The target was phosphoribosylpyrophosphate synthetase from Bacteroidota: MAQTTPIPQMKTLNACLDKMIEQGYTENFKAENGGLQSLDSNKVYSPRDIKVVNFYRFEGISNPDDNSILYVIETSDGKKGTLIDAYGAYADPAVAKLIVDIDEIQKQEHFSEKH

The starting antibody Fv, numbered sequentially along each chain, was: VH: QVQLPESGPRLVKPSETLSLTCSVSGESISNLMVFWTWIRQHPGKGLEWIGNIFPDGSTNYSPSLKTRLTISIDTSKNQFYLRLNSATAADTAVYYCARVLILGMNPTNILRVMRVWGQGTTVTVSS VL: DIVMTQSPLSLPVTPGEPASISCRSSQSLLYSPRATALDWYLQKPGQSPQLLIYLASLRRSGVPDRFSGSGSGTYFTLKISRVEAEDVGVYYCMQSLDTSWTFGQGTKVEIK

Computed backbone of the complex, before any changes:
């Protein structure tokens, strides 16, 4: 996903999550049921209803296989939240598929908007 | 929609340098979630990976081409390039550029998927 | 380099019948216990290759569910449950585990 603003340097995943909550990104998401599911409402969003607006990568200090990524997400119905995934040895294929599907749709939308 | 048109001379003489440009439209070439690659396909044959370039300018090259190969990036023009020195008839192929989405990293490997390809450009190396 | 070997190299098919293509790698393609770096592409006549299956078994959005990928370790299969005329072309497996990417030789699927 393209980044439109500089990514702040965050020391830990928890510090980053706290900052995102302060900025209104309070919804907790997971990849489930072929889409993005809110852990708060159980609503499932299709990839076309999701925008990844930023992301942060964290390297595991005590174990390099513990890399993680935090995706900052906005949905078409106005929810703001985060999706956290293992980025290293334990990466979740459901998150991988979701990110690929969002990437395909977002790039198509950018092209269509320039007609 | 991200598009990756390839361009450059379609005819190259033996011993000369094969030079191609991939023009990226629809996103910044500096997107940190992706890297860029060249693939070629010889007449009537399969696909061969050539090499990669990351937004920071770092590269990976196919061992069989490494000694003749330079891949470079110009972020101000949103383009990346292929130079293959000392061309021979064996370099005749359709050349594709492609966009590679990064899905994960560990100390040894990068999990990735290549979804977006250019249309391809045919280069003939002939006297 | 990881050697990728496809079988068969030529596959004449009758529309409506199933088809199966195998791919073997010279070493394991496990990126992690849950992720395998094996992709399938279709190159239709006159077109660029297009991704069908990634991570061994995930269908790209828009690919019909008659296509399925399976396998683990070093042996992989692409299946088409009922071949249609538009499925003709050359199918390639590719490993994306190593920094040096390698493709299988290709399987040409054509109507007999």

All structures and binding outcomes were predicted computationally rather than measured.

Round 1 tested light-chain P33V+L55R, where Pro33 had grazed target Ala89 and Leu55 target Ala96. The variant scored far below the starting design, which remained the lead. It could not be placed reliably on the target, so contacts offered no explanation.

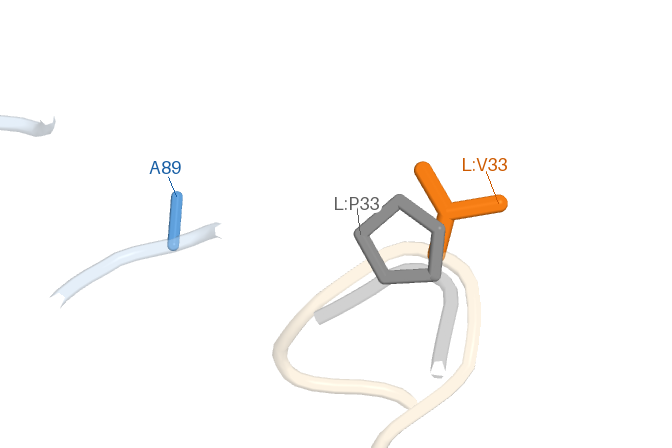
Light-chain P33V is overlaid on the earlier pose near target Ala89, with the old side chain gray, the new one orange and the target blue. In every panel, a dashed line is a polar contact in that particular model; the discussion ignores those that don't recur across predictions.

Round 2 introduced heavy-chain L32Y+L103I+G104R. Leu103 had rested against target Ala96 and Val100, while Leu32 had brushed target Phe55 and Arg57, and Gly104 target Tyr87. Predicted affinity decreased sharply, and the mutations were dropped. No dependable binding mode emerged, leaving the cause unresolved.

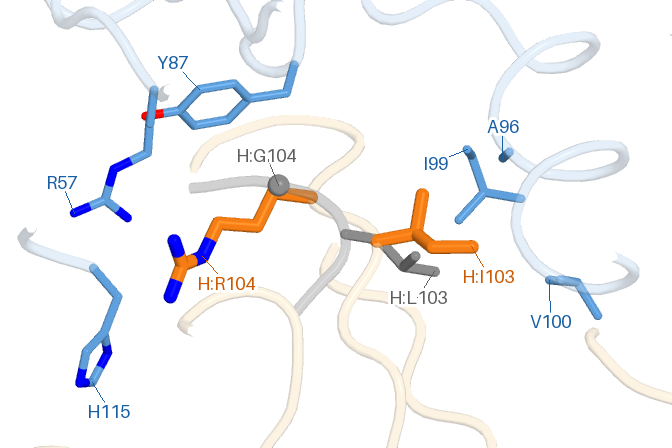
Heavy-chain L103I+G104R is shown with target Arg57, Tyr87, Ala96, Ile99 and Val100.

Round 3 made heavy-chain N106R in CDR-H3, where Asn106 had no stable target contact. The variant came out ahead in the prediction and became the current lead. Arg106 formed a salt bridge with target Asp65 and lay against Gly88 and Ala89, while heavy-chain Met105 gained a backbone hydrogen bond to target Asn67. The longer, positive side chain probably reached target loops that asparagine could not.

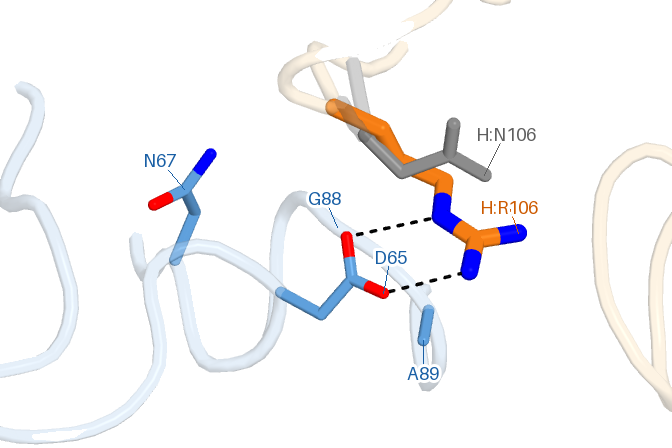
Heavy-chain N106R is shown with target Asp65, Asn67, Gly88 and Ala89.

Round 4 tested light-chain R34V+A35I in CDR-L1. Arg34 had contacted target Pro93 and formed a salt bridge with Asp92, whereas Ala35 had no consistent partner. The pair outperformed the current lead in silico and was carried forward. Val34 kept the contact with target Pro93, and Ile35 met both Ala91 and Pro93. Heavy-chain Leu32 and Leu103 also gained packing on target Phe55 and Ile99, respectively. Added nonpolar contact plausibly outweighed the lost salt bridge, although neither mutation was tested alone.

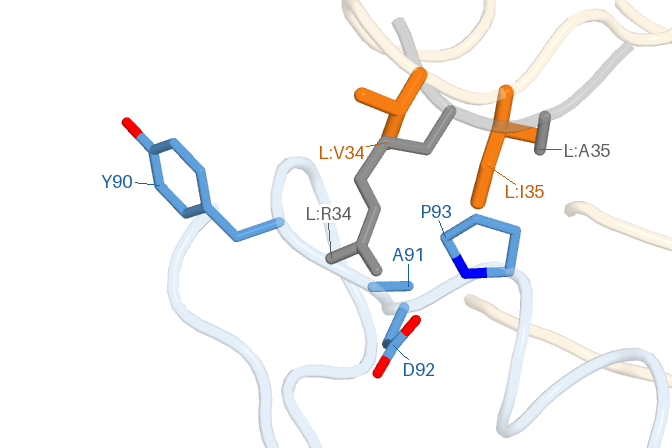
Light-chain R34V+A35I appears beside target Tyr90, Ala91, Asp92 and Pro93.

Round 5 combined heavy-chain L103Q+R106F with light-chain L55Y. Leu103 had covered target Ala96, Ile99 and Val100, Arg106 had paired with target Asp65, and Leu55 had skimmed target Ala96. The predicted loss was large, and the lead was retained. In a shifted pose, Gln103 hydrogen-bonded to target Tyr71 and Asp85, Tyr55 met target Pro93 and Ala96, and Phe106 found no steady partner. The new contacts apparently could not replace the hydrophobic packing, the salt bridge and the backbone bonds of heavy-chain Met105, which also disappeared.

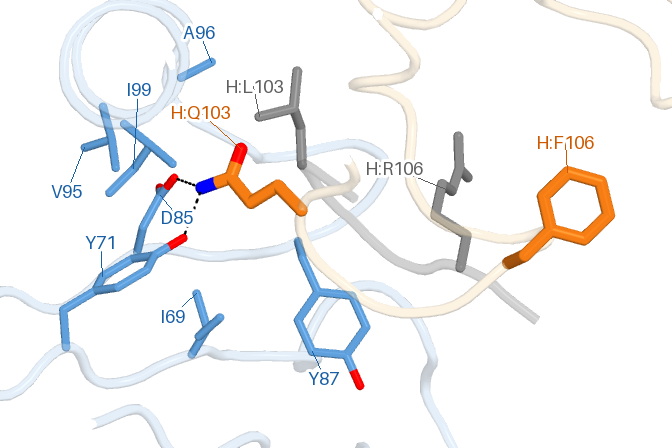
Heavy-chain L103Q+R106F is shown with target Tyr71, Asp85, Tyr87, Ala96 and Ile99.

Round 6 paired heavy-chain R115L with light-chain Y31W. Arg115 had formed salt bridges with target Asp103 and Glu104, and Tyr31 had hydrogen-bonded to the target backbone at Tyr87 and Gly88. The variant scored about level with the current lead and was not adopted. Leu115 lay against target Val100 and Glu104, and Trp31 against target Gly88, suggesting that packing roughly offset the lost polar bonds.

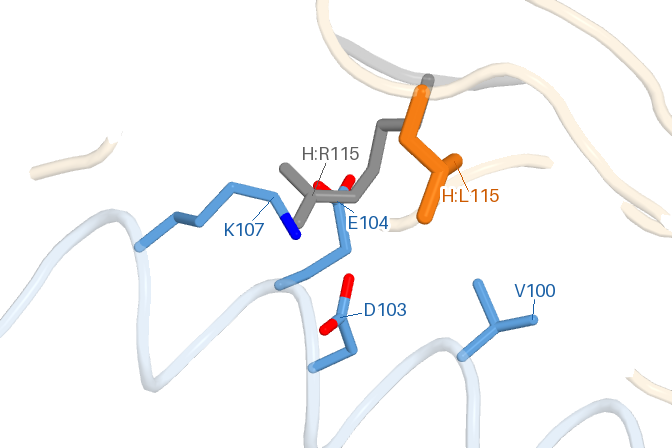
Heavy-chain R115L appears with target Val100, Asp103, Glu104 and Lys107.

Round 7 tested heavy-chain M33R in CDR-H1, where methionine had leaned on target Phe55. It underperformed markedly in silico and was discarded. Arg33 touched target Val52 and Phe55, but the binder moved, separating heavy-chain Leu103 from target Ala96 and breaking the backbone bond between heavy-chain Met105 and target Tyr87. A charged group probably suited this nonpolar surface poorly.

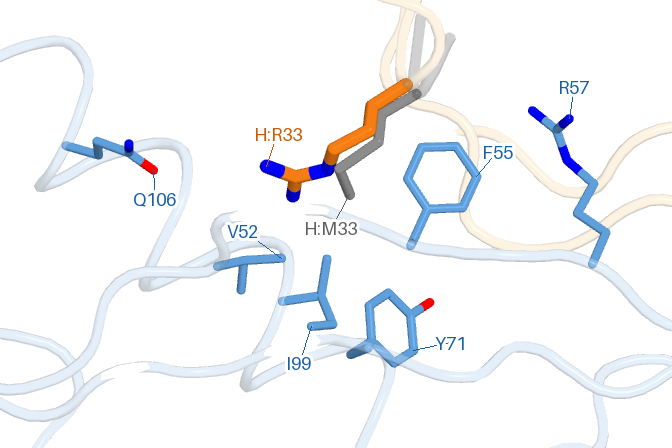
Heavy-chain M33R is shown among target residues including Val52, Phe55 and Arg57.

Round 8 introduced heavy-chain G26M+F54S+G104V. Of the original residues, only Gly104 had even a light contact, with target Tyr87. The variant came out far behind in the prediction and was set aside. No credible complex was obtained. Both variants replacing Gly104 had fared badly, hinting that the loop needed glycine's flexibility, but each carried other mutations.

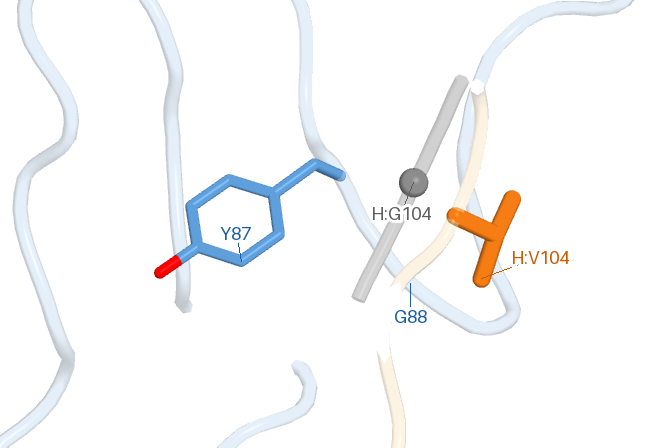
Heavy-chain G104V appears beside target Tyr87 and Gly88.

Round 9 joined heavy-chain L32S to light-chain I35A+S100P. Leu32 had touched target Phe55 and made a backbone hydrogen bond to Arg57, Ile35 had covered target Ala91 and Pro93, and Ser100 had no lasting contact. Predicted affinity decreased steeply, leaving the lead unchanged. Ser32 kept only the backbone bond, and neither Ala35 nor Pro100 engaged the target. The pose shifted, and heavy-chain Arg99 lost its salt bridge to target Asp103. Shrinking the hydrophobic side chains likely contributed, though the proline could also have mattered.

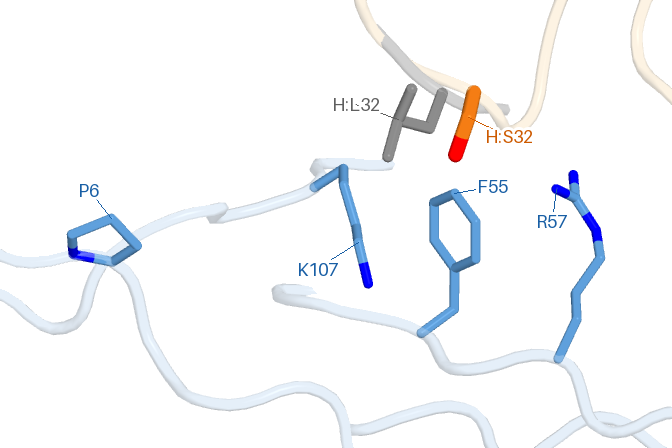
Heavy-chain L32S is shown with target Pro6, Phe55, Arg57 and Lys107.

Round 10 tested heavy-chain R115L alone, replacing the arginine paired with target Asp103 and Glu104. It scored below the current lead and was not kept. Leu115 again met target Val100 and Glu104, but the pose moved, and light-chain Tyr31 lost its bond to target Tyr87 and its packing on Gly88. Comparison with round 6 suggested that light-chain Trp31 had compensated for the cost of this mutation.

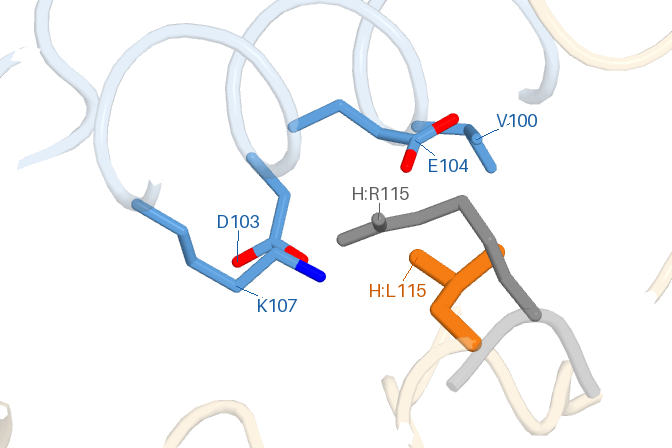
Target Val100, Asp103, Glu104 and Lys107 are drawn around heavy-chain R115L.

Round 11 combined heavy-chain D56W+S58L with light-chain Y54D. Neither heavy-chain residue had engaged the target steadily, while framework Tyr54 had rested on target Val100. A large predicted loss followed, and the lead stood. The binder's placement was too uncertain to assign contacts. Aspartate may have been unwelcome beside nonpolar Val100 and acidic Asp101 of the target, but its effect was not isolated.

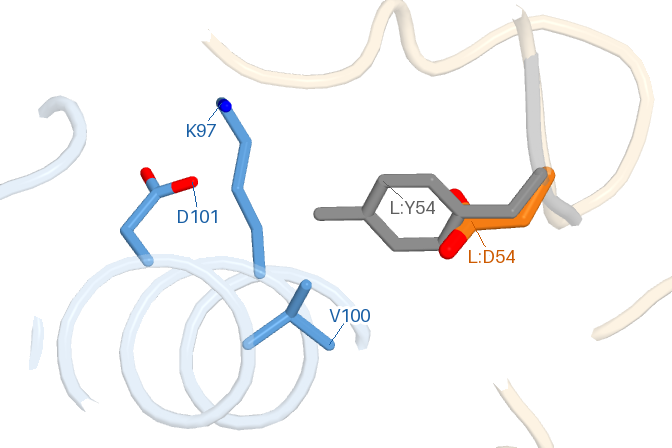
Light-chain Y54D is overlaid on the earlier pose near target Lys97, Val100 and Asp101.

Round 12 made light-chain Y31R+V34T+L55V. Tyr31 had bonded to the target backbone at Tyr87 and Gly88, Val34 had sat against target Pro93, and Leu55 had grazed target Ala96. The variant scored far below the current lead and was dropped. It yielded no trustworthy pose, so a penalty for making CDR-L1 more polar remained conjecture.

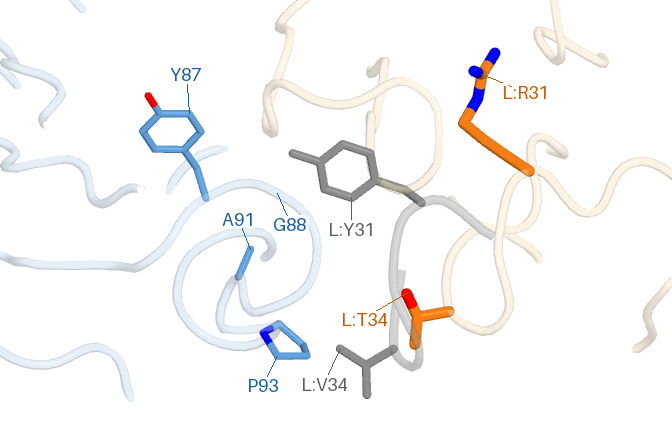
Light-chain Y31R+V34T is shown with target Tyr87, Gly88, Ala91 and Pro93.

Round 13 combined heavy-chain S58R+R115L with light-chain Y31W. Ser58 had no stable contact, Arg115 had paired with target Asp103 and Glu104, and Tyr31 had bonded to target Tyr87 and Gly88. Predicted affinity increased, and the variant became the current lead. Leu115 and Trp31 packed as in round 6, but heavy-chain Leu103 now kept a contact with target Ile99 that had lapsed there. Only S58R distinguished these variants, which tied the gain to it in this background. Arg58 had no steady target contact, however, so direct contacts did not explain its effect. Longer-range attraction to the acidic target was one possibility.

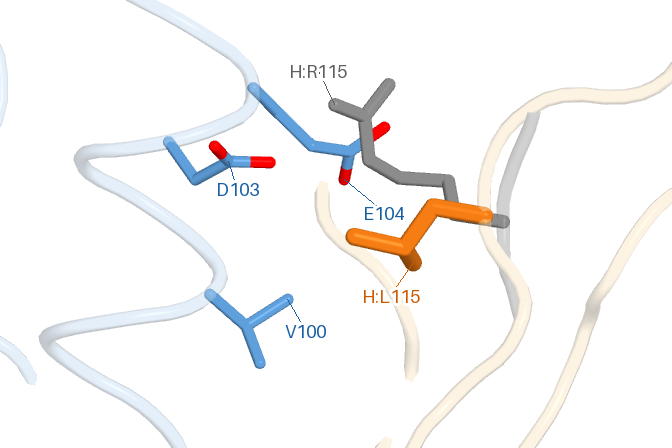
Heavy-chain R115L appears beside target Val100, Asp103 and Glu104.

Round 14 tested heavy-chain E27Y+L32V+L103F. Glu27 had formed a salt bridge with target Lys107, Leu32 had made a backbone bond to target Arg57, and Leu103 had covered target Ala96, Ile99 and Val100. The variant fell far behind in the prediction and was rejected. In an altered pose, Tyr27 merely brushed target Asp103, Val32 met target Phe55, and Phe103 retained leucine's partners. The lost salt bridge, the added bulk or both may have been responsible.

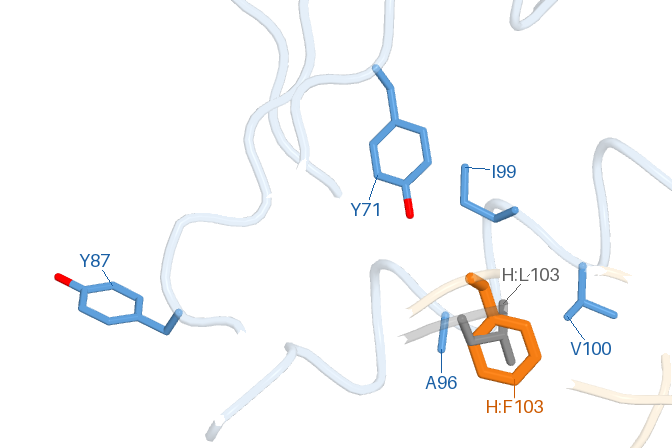
Heavy-chain L103F is shown with target Tyr71, Tyr87, Ala96, Ile99 and Val100.

The best design overall came from round 13 and scored far above the start in the prediction. It carried heavy-chain S58R+N106R+R115L and light-chain Y31W+R34V+A35I: VH: QVQLPESGPRLVKPSETLSLTCSVSGESISNLMVFWTWIRQHPGKGLEWIGNIFPDGRTNYSPSLKTRLTISIDTSKNQFYLRLNSATAADTAVYYCARVLILGMRPTNILRVMLVWGQGTTVTVSS VL: DIVMTQSPLSLPVTPGEPASISCRSSQSLLWSPVITALDWYLQKPGQSPQLLIYLASLRRSGVPDRFSGSGSGTYFTLKISRVEAEDVGVYYCMQSLDTSWTFGQGTKVEIK

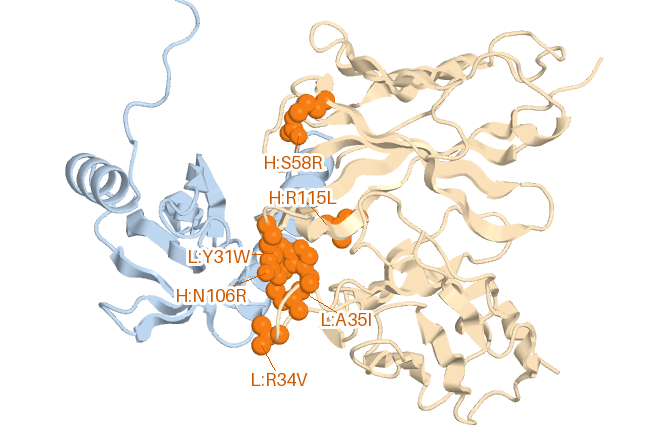
The final complex is shown with the target pale blue, the binder pale orange and side chains differing from the start as orange spheres.

The predictions favored a binder that covered the target's nonpolar helix face and adjoining surfaces with hydrophobic side chains. Heavy-chain Leu101 and Leu103 and light-chain Tyr54 together covered target Ala96, Ile99 and Val100. Light-chain Val34 and Ile35 supplied branched side chains around target Pro93, and heavy-chain Met33 met target Phe55. Complementary charges bordered this core: heavy-chain Arg106, Arg99 and Glu27 paired with target Asp65, Asp103 and Lys107, respectively, and light-chain Arg60 with target Glu104. The backbone of heavy-chain Met105 tied CDR-H3 to target Asn67 and Tyr87. Heavy-chain Leu115 was favored only alongside heavy-chain Arg58 and light-chain Trp31.

The predictions disfavored arginine at heavy-chain position 33 and heavy-chain R115L on its own. Less certainly, because the mutations came in groups, they also argued against replacing heavy-chain Glu27, Leu103, Gly104 or Arg106, and against making the hydrophobic contact residues smaller or more polar.